The target was small ribosomal subunit protein uS15 from Neorickettsia.

Target sequence: MVDEKAEVIKKFRTADNDTGSAFVQVALFTRRINNLTRHLQGFKKDYSSRLGLLKIISKRRRLLNYLAKNDCQGCKNLMEMLDIRK

Starting nanobody (VHH), numbered sequentially along the chain: QVQLQESGGGLVQPGGSLRLSCAASGSISSVLAMGWYRQTPGNQRELVATILSDGKATYADSLKGRFTISRENAENTVYLQMNSLKPEDTAIYYCKYIVALRSGRGRAYWGQGTQVTVSS

The predicted pose of the binder on its target:
Amino acid sequence: MVDEKAEVIKKFRTADNDTGSAFVQVALFTRRINNLTRHLQGFKKDYSSRLGLLKIISKRRRLLNYLAKNDCQGCKNLMEMLDIRK
Amino acid sequence: QVQLQESGGGLVQPGGSLRLSCAASGSISSVLAMGWYRQTPGNQRELVATILSDGKATYADSLKGRFTISRENAENTVYLQMNSLKPEDTAIYYCKYIVALRSGRGRAYWGQGTQVTVSS
């Protein structure tokens, strides 16, 4: 009984261990990056949003590095179509 | 299994217009991006345009201002409006979707291609 609950809890780990979740997260981060970039074109002195943008870019880069090691072709296809520079 | 089918190609005079469409048969979930590529004989496929789920479109630099990509959200259908066509636009045009599978893999699906010929 306790072992079964522990197994269920382990299966609900974060998406960082799941390649499919990493693909979705890259797409979601790309959407957030695009929105923030558009916002900052009109609000150049919003330094808090600019710091947030840099953090999201860094998170996306770490996810892309993970994908490149675990699904190289899928990563290349995604980067090309999302217009993500190497 | 998912299959993509392009339509709307054909023969057109220089300066003319065509509208390509790409529709999916089968069930598609989690489409991350859709786009168009083209290929001339003896060359590799080149990216023409992409559109993301939020509507952001990106174009190859040489096509800027002449082509417009758009999508129908409810039907997972992508379009390419091609205006001011030139003979160098003659190619086979392919649509491509990127899908996040439940297995955790990213998978690309390609259409079979539609011929566009721009000639007097």

All structures and effects on binding described here came from computational prediction, not from laboratory measurement.

## Round 1: D54S and G104K

Computed for D54S with G104K: weaker binding than the starting design, which remained the incumbent. The swaps removed a negative charge from the binder's CDR2 loop and put a positive one in place of a flexible CDR3 glycine. Neither design could be placed reliably on the target, so no contact explained the difference.

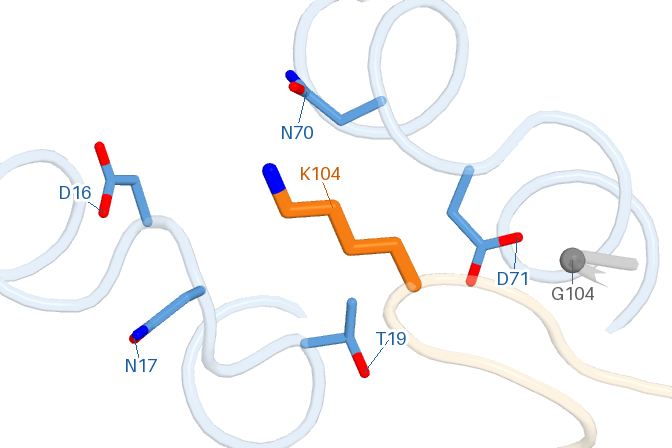
G104K near target Asp16, Asn17, Thr19, Asn70 and Asp71, with the old binder laid onto the new pose, the old side chain gray, the new one orange and target residues blue. In every panel, a dashed line is a polar contact in that particular model; the description keeps to bonds found in a majority of the models.

## Round 2: G35D

Honestly, the G35D mutant looked like a step backward in the prediction. It introduced a carboxylate at the end of CDR1, where there had been no side chain. The binding geometry stayed uncertain, leaving the cause unknown, and the swap was dropped.

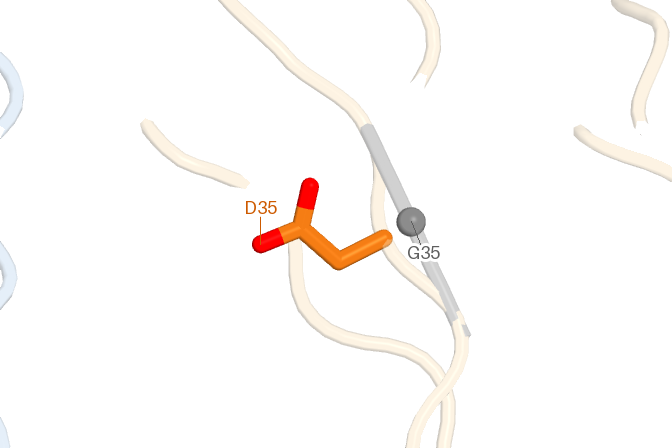
G35D, with the old binder laid onto the new pose and no target residue near enough to draw.

## Round 3: K96F and G106M

Following K96F and G106M, the binder was predicted to hold the target less tightly. Both swaps made CDR3 more hydrophobic, one at the cost of a charge and the other of backbone freedom. No dependable pose emerged to interpret, and the starting design stayed.

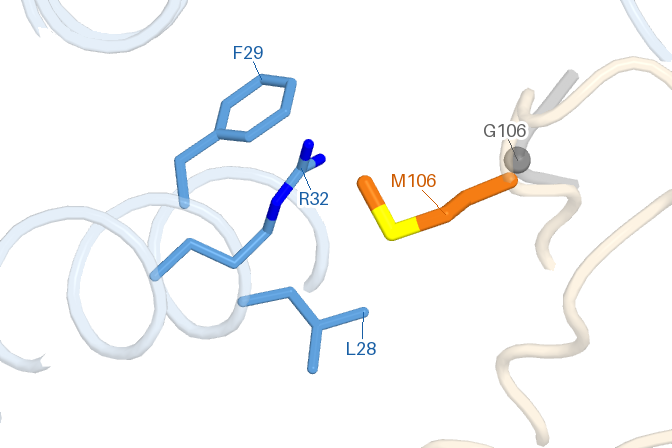
G106M near target Leu28, Phe29 and Arg32, with the old binder laid onto the new pose.

## Round 4: T50L and K96Y

Computed for T50L with K96Y: weaker binding. A small hydroxyl-bearing residue in CDR2 became leucine, and the CDR3 lysine became aromatic. With the complex still unresolved, the loss could not be traced to either swap, and neither was kept.

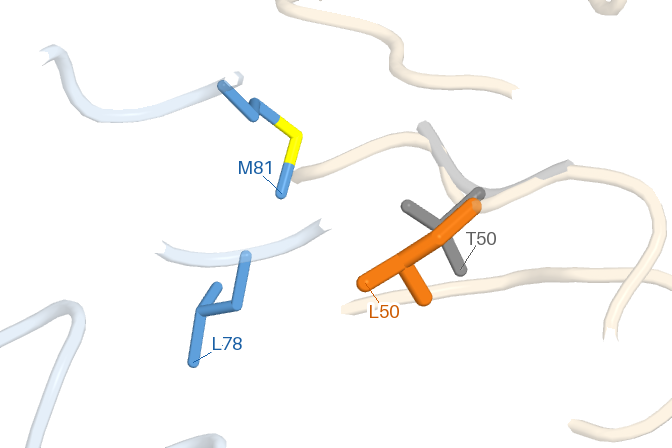
T50L near target Leu78 and Met81, with the old binder laid onto the new pose.

## Round 5: A33R and I98F

The mutant carrying A33R and I98F looked like a setback as modelled. It placed a long, charged side chain in CDR1 and an aromatic ring in CDR3. There were no trustworthy contacts to separate their effects, and the pair was discarded.

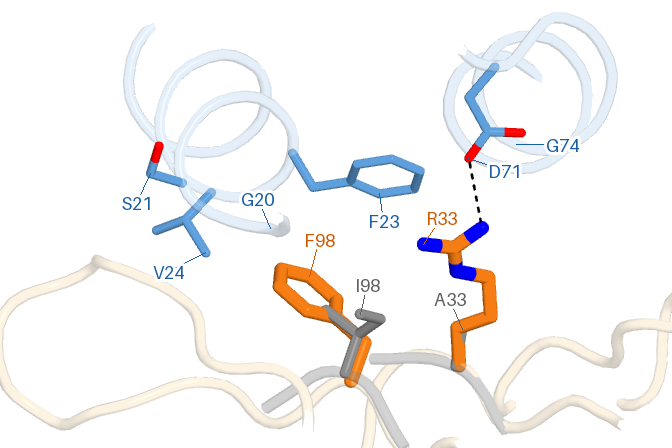
I98F and A33R near target Gly20, Ser21, Phe23, Val24, Asp71 and Gly74, with the old binder laid onto the new pose.

## Round 6: L52G

Following L52G, the binder was predicted to hold the target more tightly. A credible pose appeared for the first time, with Gly52 in CDR2 just grazing target Leu82. Since glycine offered so little contact itself, the gain probably came from removing an obstructing side chain or letting the loop bend differently. This design became the incumbent.

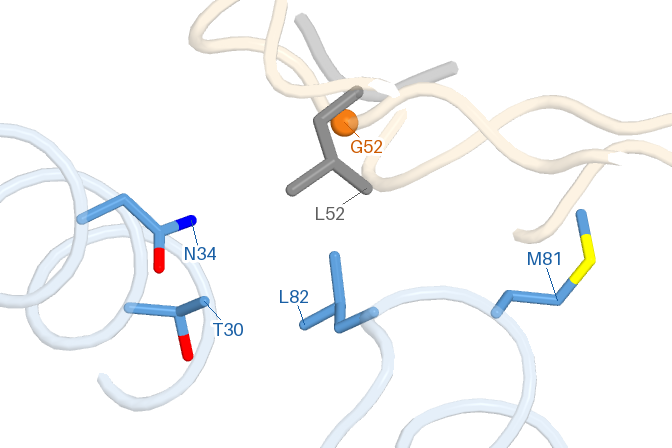
L52G with target Thr30, Asn34, Met81 and Leu82.

## Round 7: S30R and T58N

Computed for S30R with T58N: tighter binding. In CDR1, Ser30 had brushed target Val24, and the longer arginine also reached Gly20 and Ser21, though only lightly. In CDR2, Asn58 rested against target Asp83, as threonine had.

Elsewhere, the binder's framework Leu47 settled against target Glu80, while binder Lys56 lost its hydrogen bond to target Asn34. The benefit may have come from a small resettling of the interface, but neither swap could be credited alone. Both were carried forward.

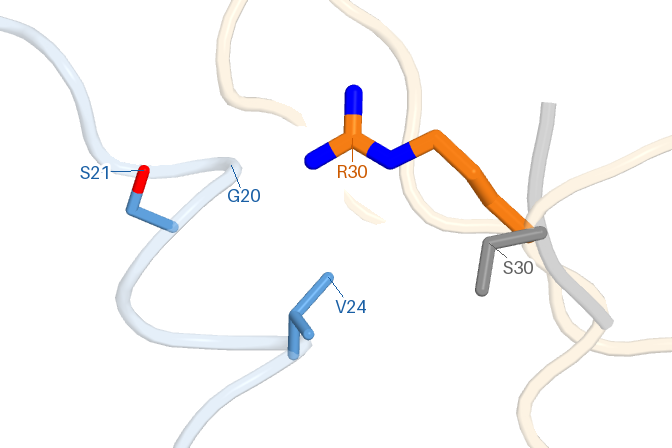
S30R with target Gly20, Ser21 and Val24.

## Round 8: I98F

Honestly, the I98F mutant looked like an improvement in the model. Ile98 in CDR3 had lain against target Asn77 and Met81. Phenylalanine kept Asn77, gave up Met81 and reached Phe23, Gly74 and Leu78. The broad ring plausibly suited this helical surface, where a glycine left room beside hydrophobic side chains.

The swap joined the incumbent. Its showing in round 5 might therefore have reflected its partner A33R, or the earlier background.

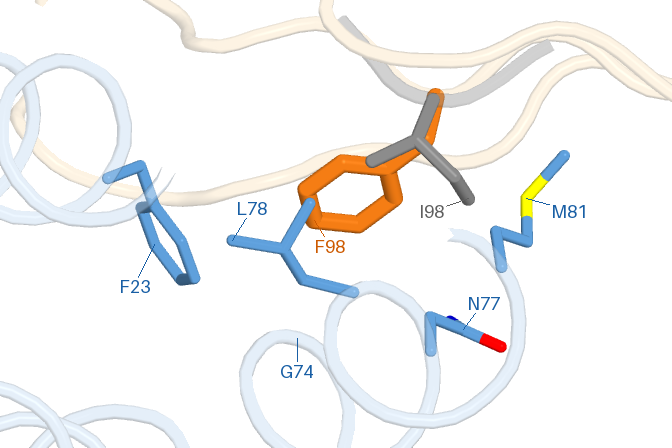
I98F with target Phe23, Gly74, Asn77, Leu78 and Met81.

## Round 9: F98A

Following F98A, the binder was expected to hold the target far less tightly. The ring's contacts with target Phe23, Gly74, Asn77 and Leu78 gave way to a faint touch on Met81, and binder Leu32 came off target Ala27. A methyl group apparently could not fill the space, which supported reading Phe98 as an anchor. Phenylalanine stayed.

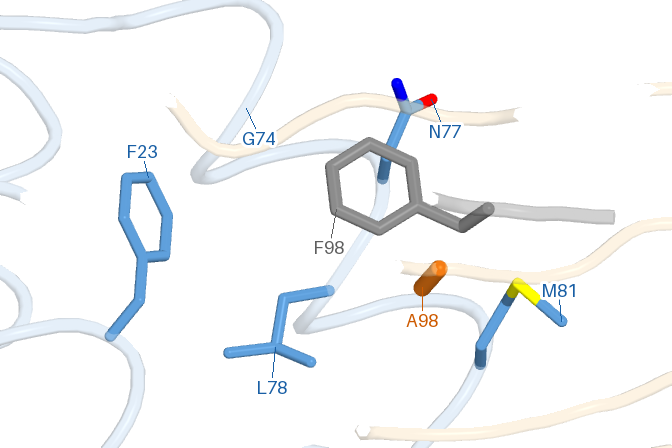
F98A with target Phe23, Gly74, Asn77, Leu78 and Met81.

## Round 10: K96W and A100M

Computed for K96W with A100M: much weaker binding. In the incumbent's CDR3, Lys96 formed a hydrogen bond to target Asn77 and a salt bridge with Glu80 while lying against Met81. Binder Ala100 only skimmed target Phe23 and Val24.

The variant had no reliable pose and was dropped. Losing the lysine's charge pairing was a likely cause, although added bulk at either position could also have contributed.

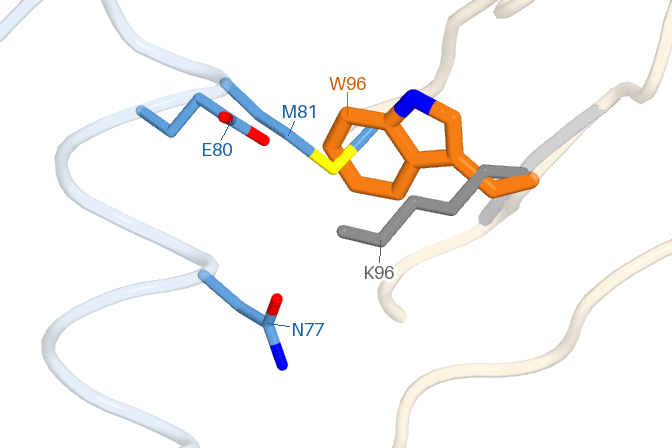
K96W near target Asn77, Glu80 and Met81, with the variant laid onto the earlier design's pose.

## Round 11: A100E

The A100E mutant looked like a step backward in predicted binding. Where alanine had made only glancing contact with target Phe23 and Val24, glutamate leaned on Ser21 and Val24 and hydrogen-bonded to Ser21. However, binder Leu32 lost target Ala27, and binder Arg105 lost its salt bridge with target Asp71. The local gains seemed to be outweighed by the disturbance elsewhere, and Ala100 was retained.

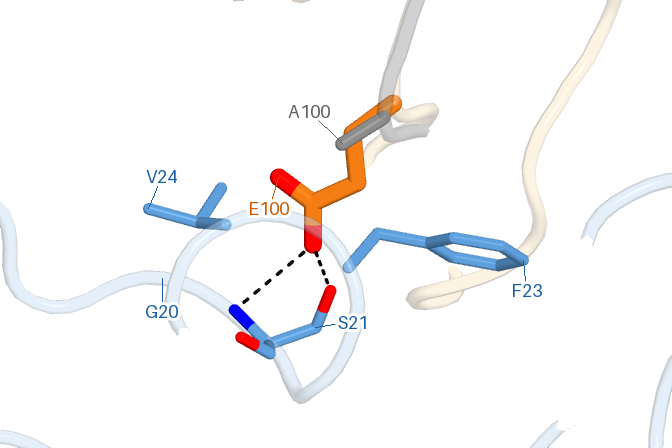
A100E with target Gly20, Ser21, Phe23 and Val24.

## Round 12: K96D

Following K96D, the binder was predicted to hold the target far more weakly. Lysine's contacts with target Asn77, Glu80 and Met81 were replaced by no credible pose at all. In the incumbent's geometry, aspartate would have offered a short, negative side chain to the negative Glu80. This single swap showed that position 96 mattered to the prediction, probably through both charge and reach. Lysine stayed.

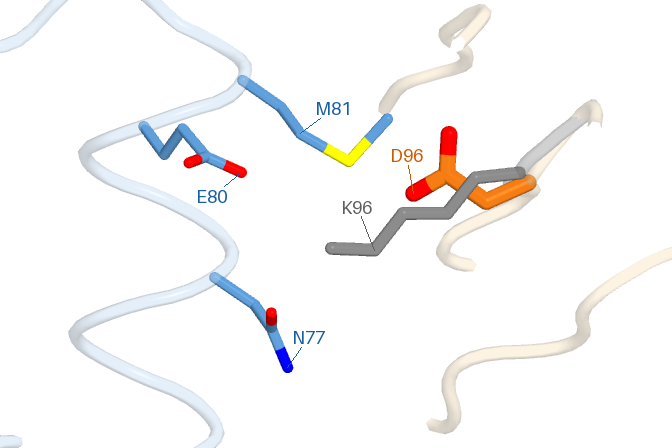
K96D near target Asn77, Glu80 and Met81, with the variant laid onto the earlier design's pose.

## Round 13: A33I

Computed for A33I: weaker binding. Ala33 in CDR1 had sat against target Met81, and isoleucine added Leu82, but the pose moved. Binder Asp54 gained a salt bridge with target Arg31 and lost its hydrogen bond to Asn34. Binder Leu32 and Leu47 came away from target Leu78 and Glu80, respectively. The branched side chain may have acted as a wedge where alanine already fitted, and it was not kept.

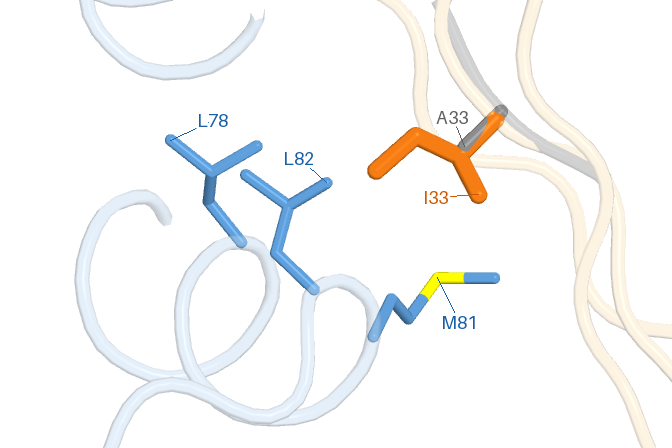
A33I near target Leu78, Met81 and Leu82, with the old binder laid onto the new pose.

## Round 14: N58Y

Honestly, the N58Y mutant looked like a large step backward in the model. Asn58 had rested on target Asp83, a loop residue, whereas tyrosine found no lasting contact and the binder shifted. Both threonine and asparagine had been accommodated here, suggesting that the site suited a compact polar side chain better than a large ring. The incumbent stood.

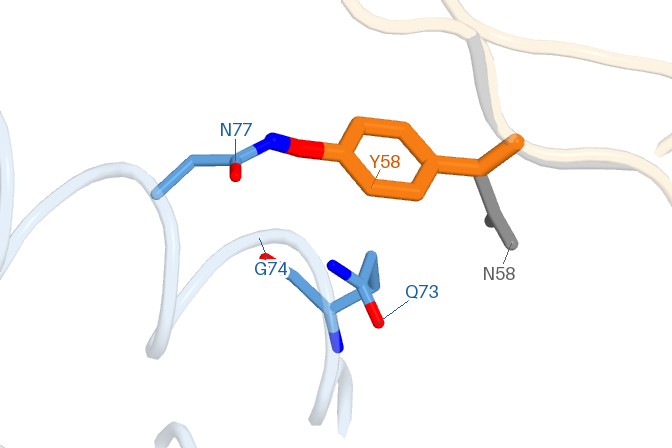
N58Y with target Gln73, Gly74 and Asn77, the old binder laid onto the new pose.

## Round 15: G35R and T50K

Following G35R and T50K, the binder was expected to hold the target less tightly. Gly35 had scarcely met target Met81. Arginine lay against it, hydrogen-bonded to the backbone of Glu80 and Met81, and formed a salt bridge with Asp83. Binder Lys50 also paired with Asp83, giving up threonine's packing on Met81 and its hydrogen bond to that residue's backbone.

The pose shifted. Binder Phe98 gained target Met81 and binder Gly104 made a backbone hydrogen bond to target Thr19, but binder Lys56 came close to the like-charged target Arg38. Binder Leu32 lost target Ala27 and Leu78, and framework Tyr37 lost its hydrogen bond to target Glu80. The new salt bridges apparently did not repay these costs, and both swaps were dropped.

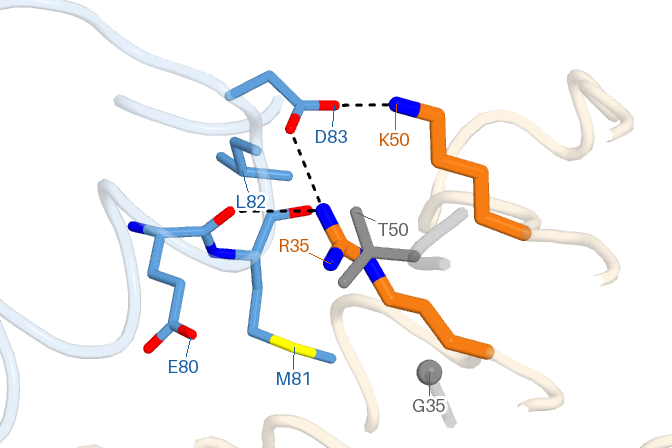
G35R and T50K with target Glu80, Met81, Leu82 and Asp83.

## Round 16: A33V and F98I

Computed for A33V with F98I: much weaker binding. The swaps enlarged the residue facing target Met81 and removed the ring covering target Phe23, Gly74, Asn77 and Leu78. No dependable pose remained. Ile98 had supported a pose before round 8, so crowding by valine may have compounded the loss of the ring, though A33V was not tested alone. The incumbent was unchanged.

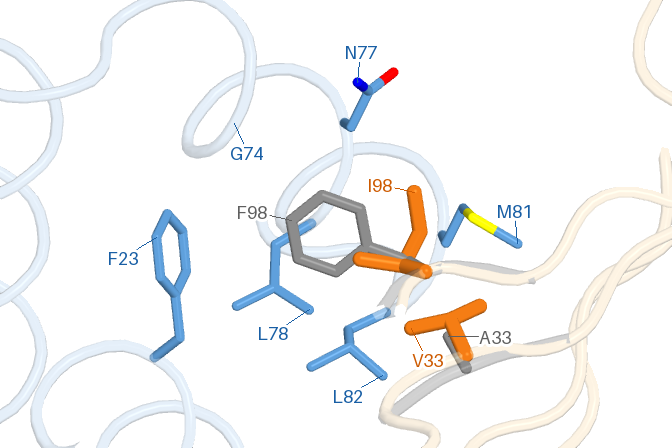
F98I and A33V near target Phe23, Gly74, Asn77, Leu78, Met81 and Leu82, with the variant laid onto the earlier design's pose.

## Round 17: F98H and L101S

The mutant carrying F98H and L101S looked like a major setback in the prediction, and could no longer be placed with confidence. Leu101 in CDR3 had made no consistent target contact, so suspicion fell on histidine, a smaller and more polar ring for the patch around target Phe23 and Leu78. An effect of serine on loop shape could not be excluded. Neither swap was kept.

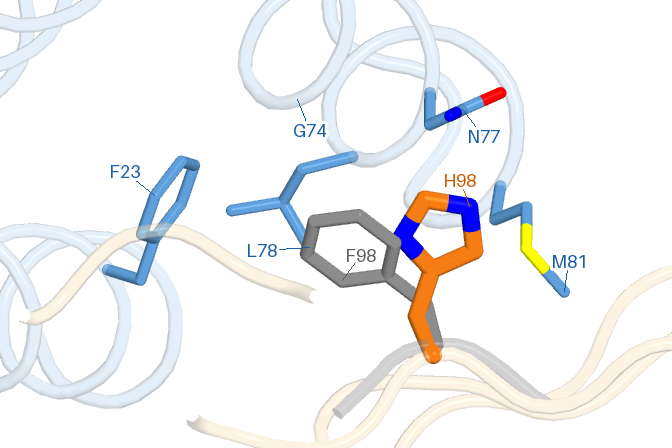
F98H near target Phe23, Gly74, Asn77, Leu78 and Met81, with the variant laid onto the earlier design's pose.

## Round 18: D54N

Following D54N, the binder was predicted to hold the target less tightly. Asparagine preserved the CDR2 contact with target Arg31 but lost the hydrogen bond to Asn34, and binder Leu32 slipped off target Ala27. As the side chains were similar in size, the carboxylate probably mattered, both as a hydrogen-bond acceptor and as a negative charge near the arginine. Asp54 stayed.

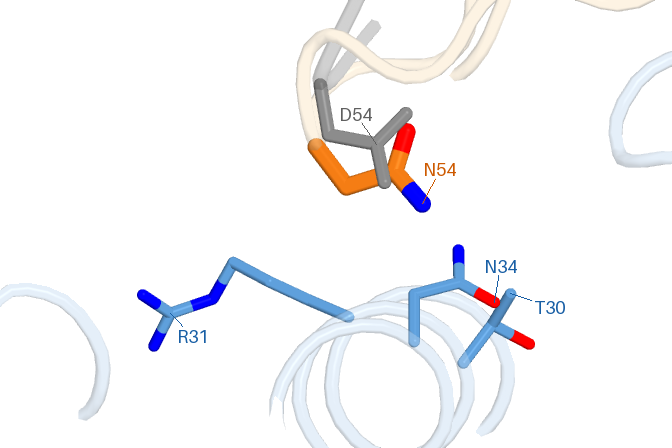
D54N with target Thr30, Arg31 and Asn34.

## Round 19: G52S and R105Y

Computed for G52S with R105Y: much weaker binding. Ser52 grazed target Leu82, as glycine had. In CDR3, Tyr105 lay against target Asn70 and Asp71 but could not reproduce arginine's salt bridge with Asp71. Binder Leu32 and Leu47 also lost target Ala27 and Glu80, respectively. The missing charge, the return of a side chain at position 52, or both could have been responsible. The pair was discarded.

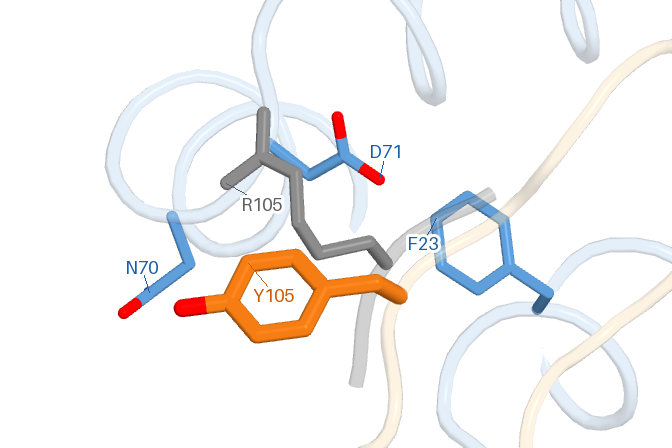
R105Y near target Phe23, Asn70 and Asp71, with the old binder laid onto the new pose.

## The final design

The best design was the incumbent from round 8, carrying S30R, L52G, T58N and I98F. Its predicted binding was far better than that of the starting nanobody, and its interface was modelled with confidence.

Final sequence: QVQLQESGGGLVQPGGSLRLSCAASGSISRVLAMGWYRQTPGNQRELVATIGSDGKANYADSLKGRFTISRENAENTVYLQMNSLKPEDTAIYYCKYFVALRSGRGRAYWGQGTQVTVSS

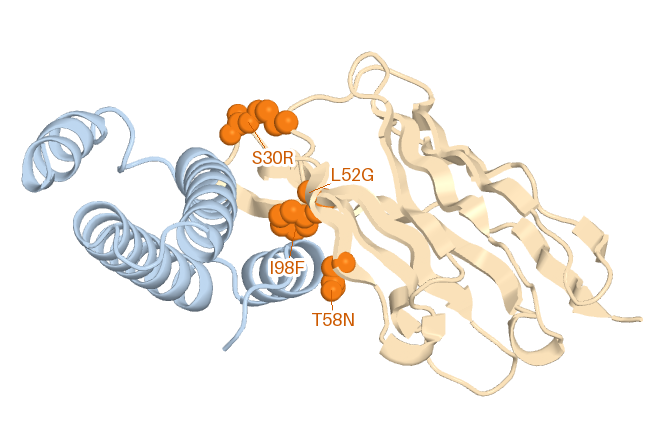
The whole final complex, with the target pale blue, the binder pale orange and side chains that differ from the start as orange spheres.

## What the predictions favored

The predictions favored a hydrophobic center against the target's helices. Binder position 98 did best with a nonpolar aromatic ring, covering target Phe23, Gly74, Asn77 and Leu78. Binder Leu32 lay across target Phe23, Val24, Ala27 and Leu78. It was never swapped, but lost part of that contact in several variants predicted to bind more weakly. Small residues were preferred nearby, namely binder Ala33 against target Met81 and binder Gly52 beside target Leu82.

Around that center, the models favored matched polar partners. The clearest were a long positive side chain at binder position 96 for target Glu80 and Asn77, and a carboxylate at 54 for target Asn34 and Arg31. A compact polar residue at 58 suited target Asp83. Less directly tested were binder Arg105 and the Gly106 backbone at target Asp71, binder Thr50 at target Met81, binder Lys56 at target Asn34, and framework Tyr37 and Leu47 at target Glu80.

The predictions argued against shrinking the ring at binder position 98, reversing the charge at 96, neutralizing 54 or adding bulk at 33, 52 or 58. They also disfavored new charged residues at 100, or at 35 and 50 together, whose added hydrogen bonds or salt bridges came with the loss of existing contacts elsewhere.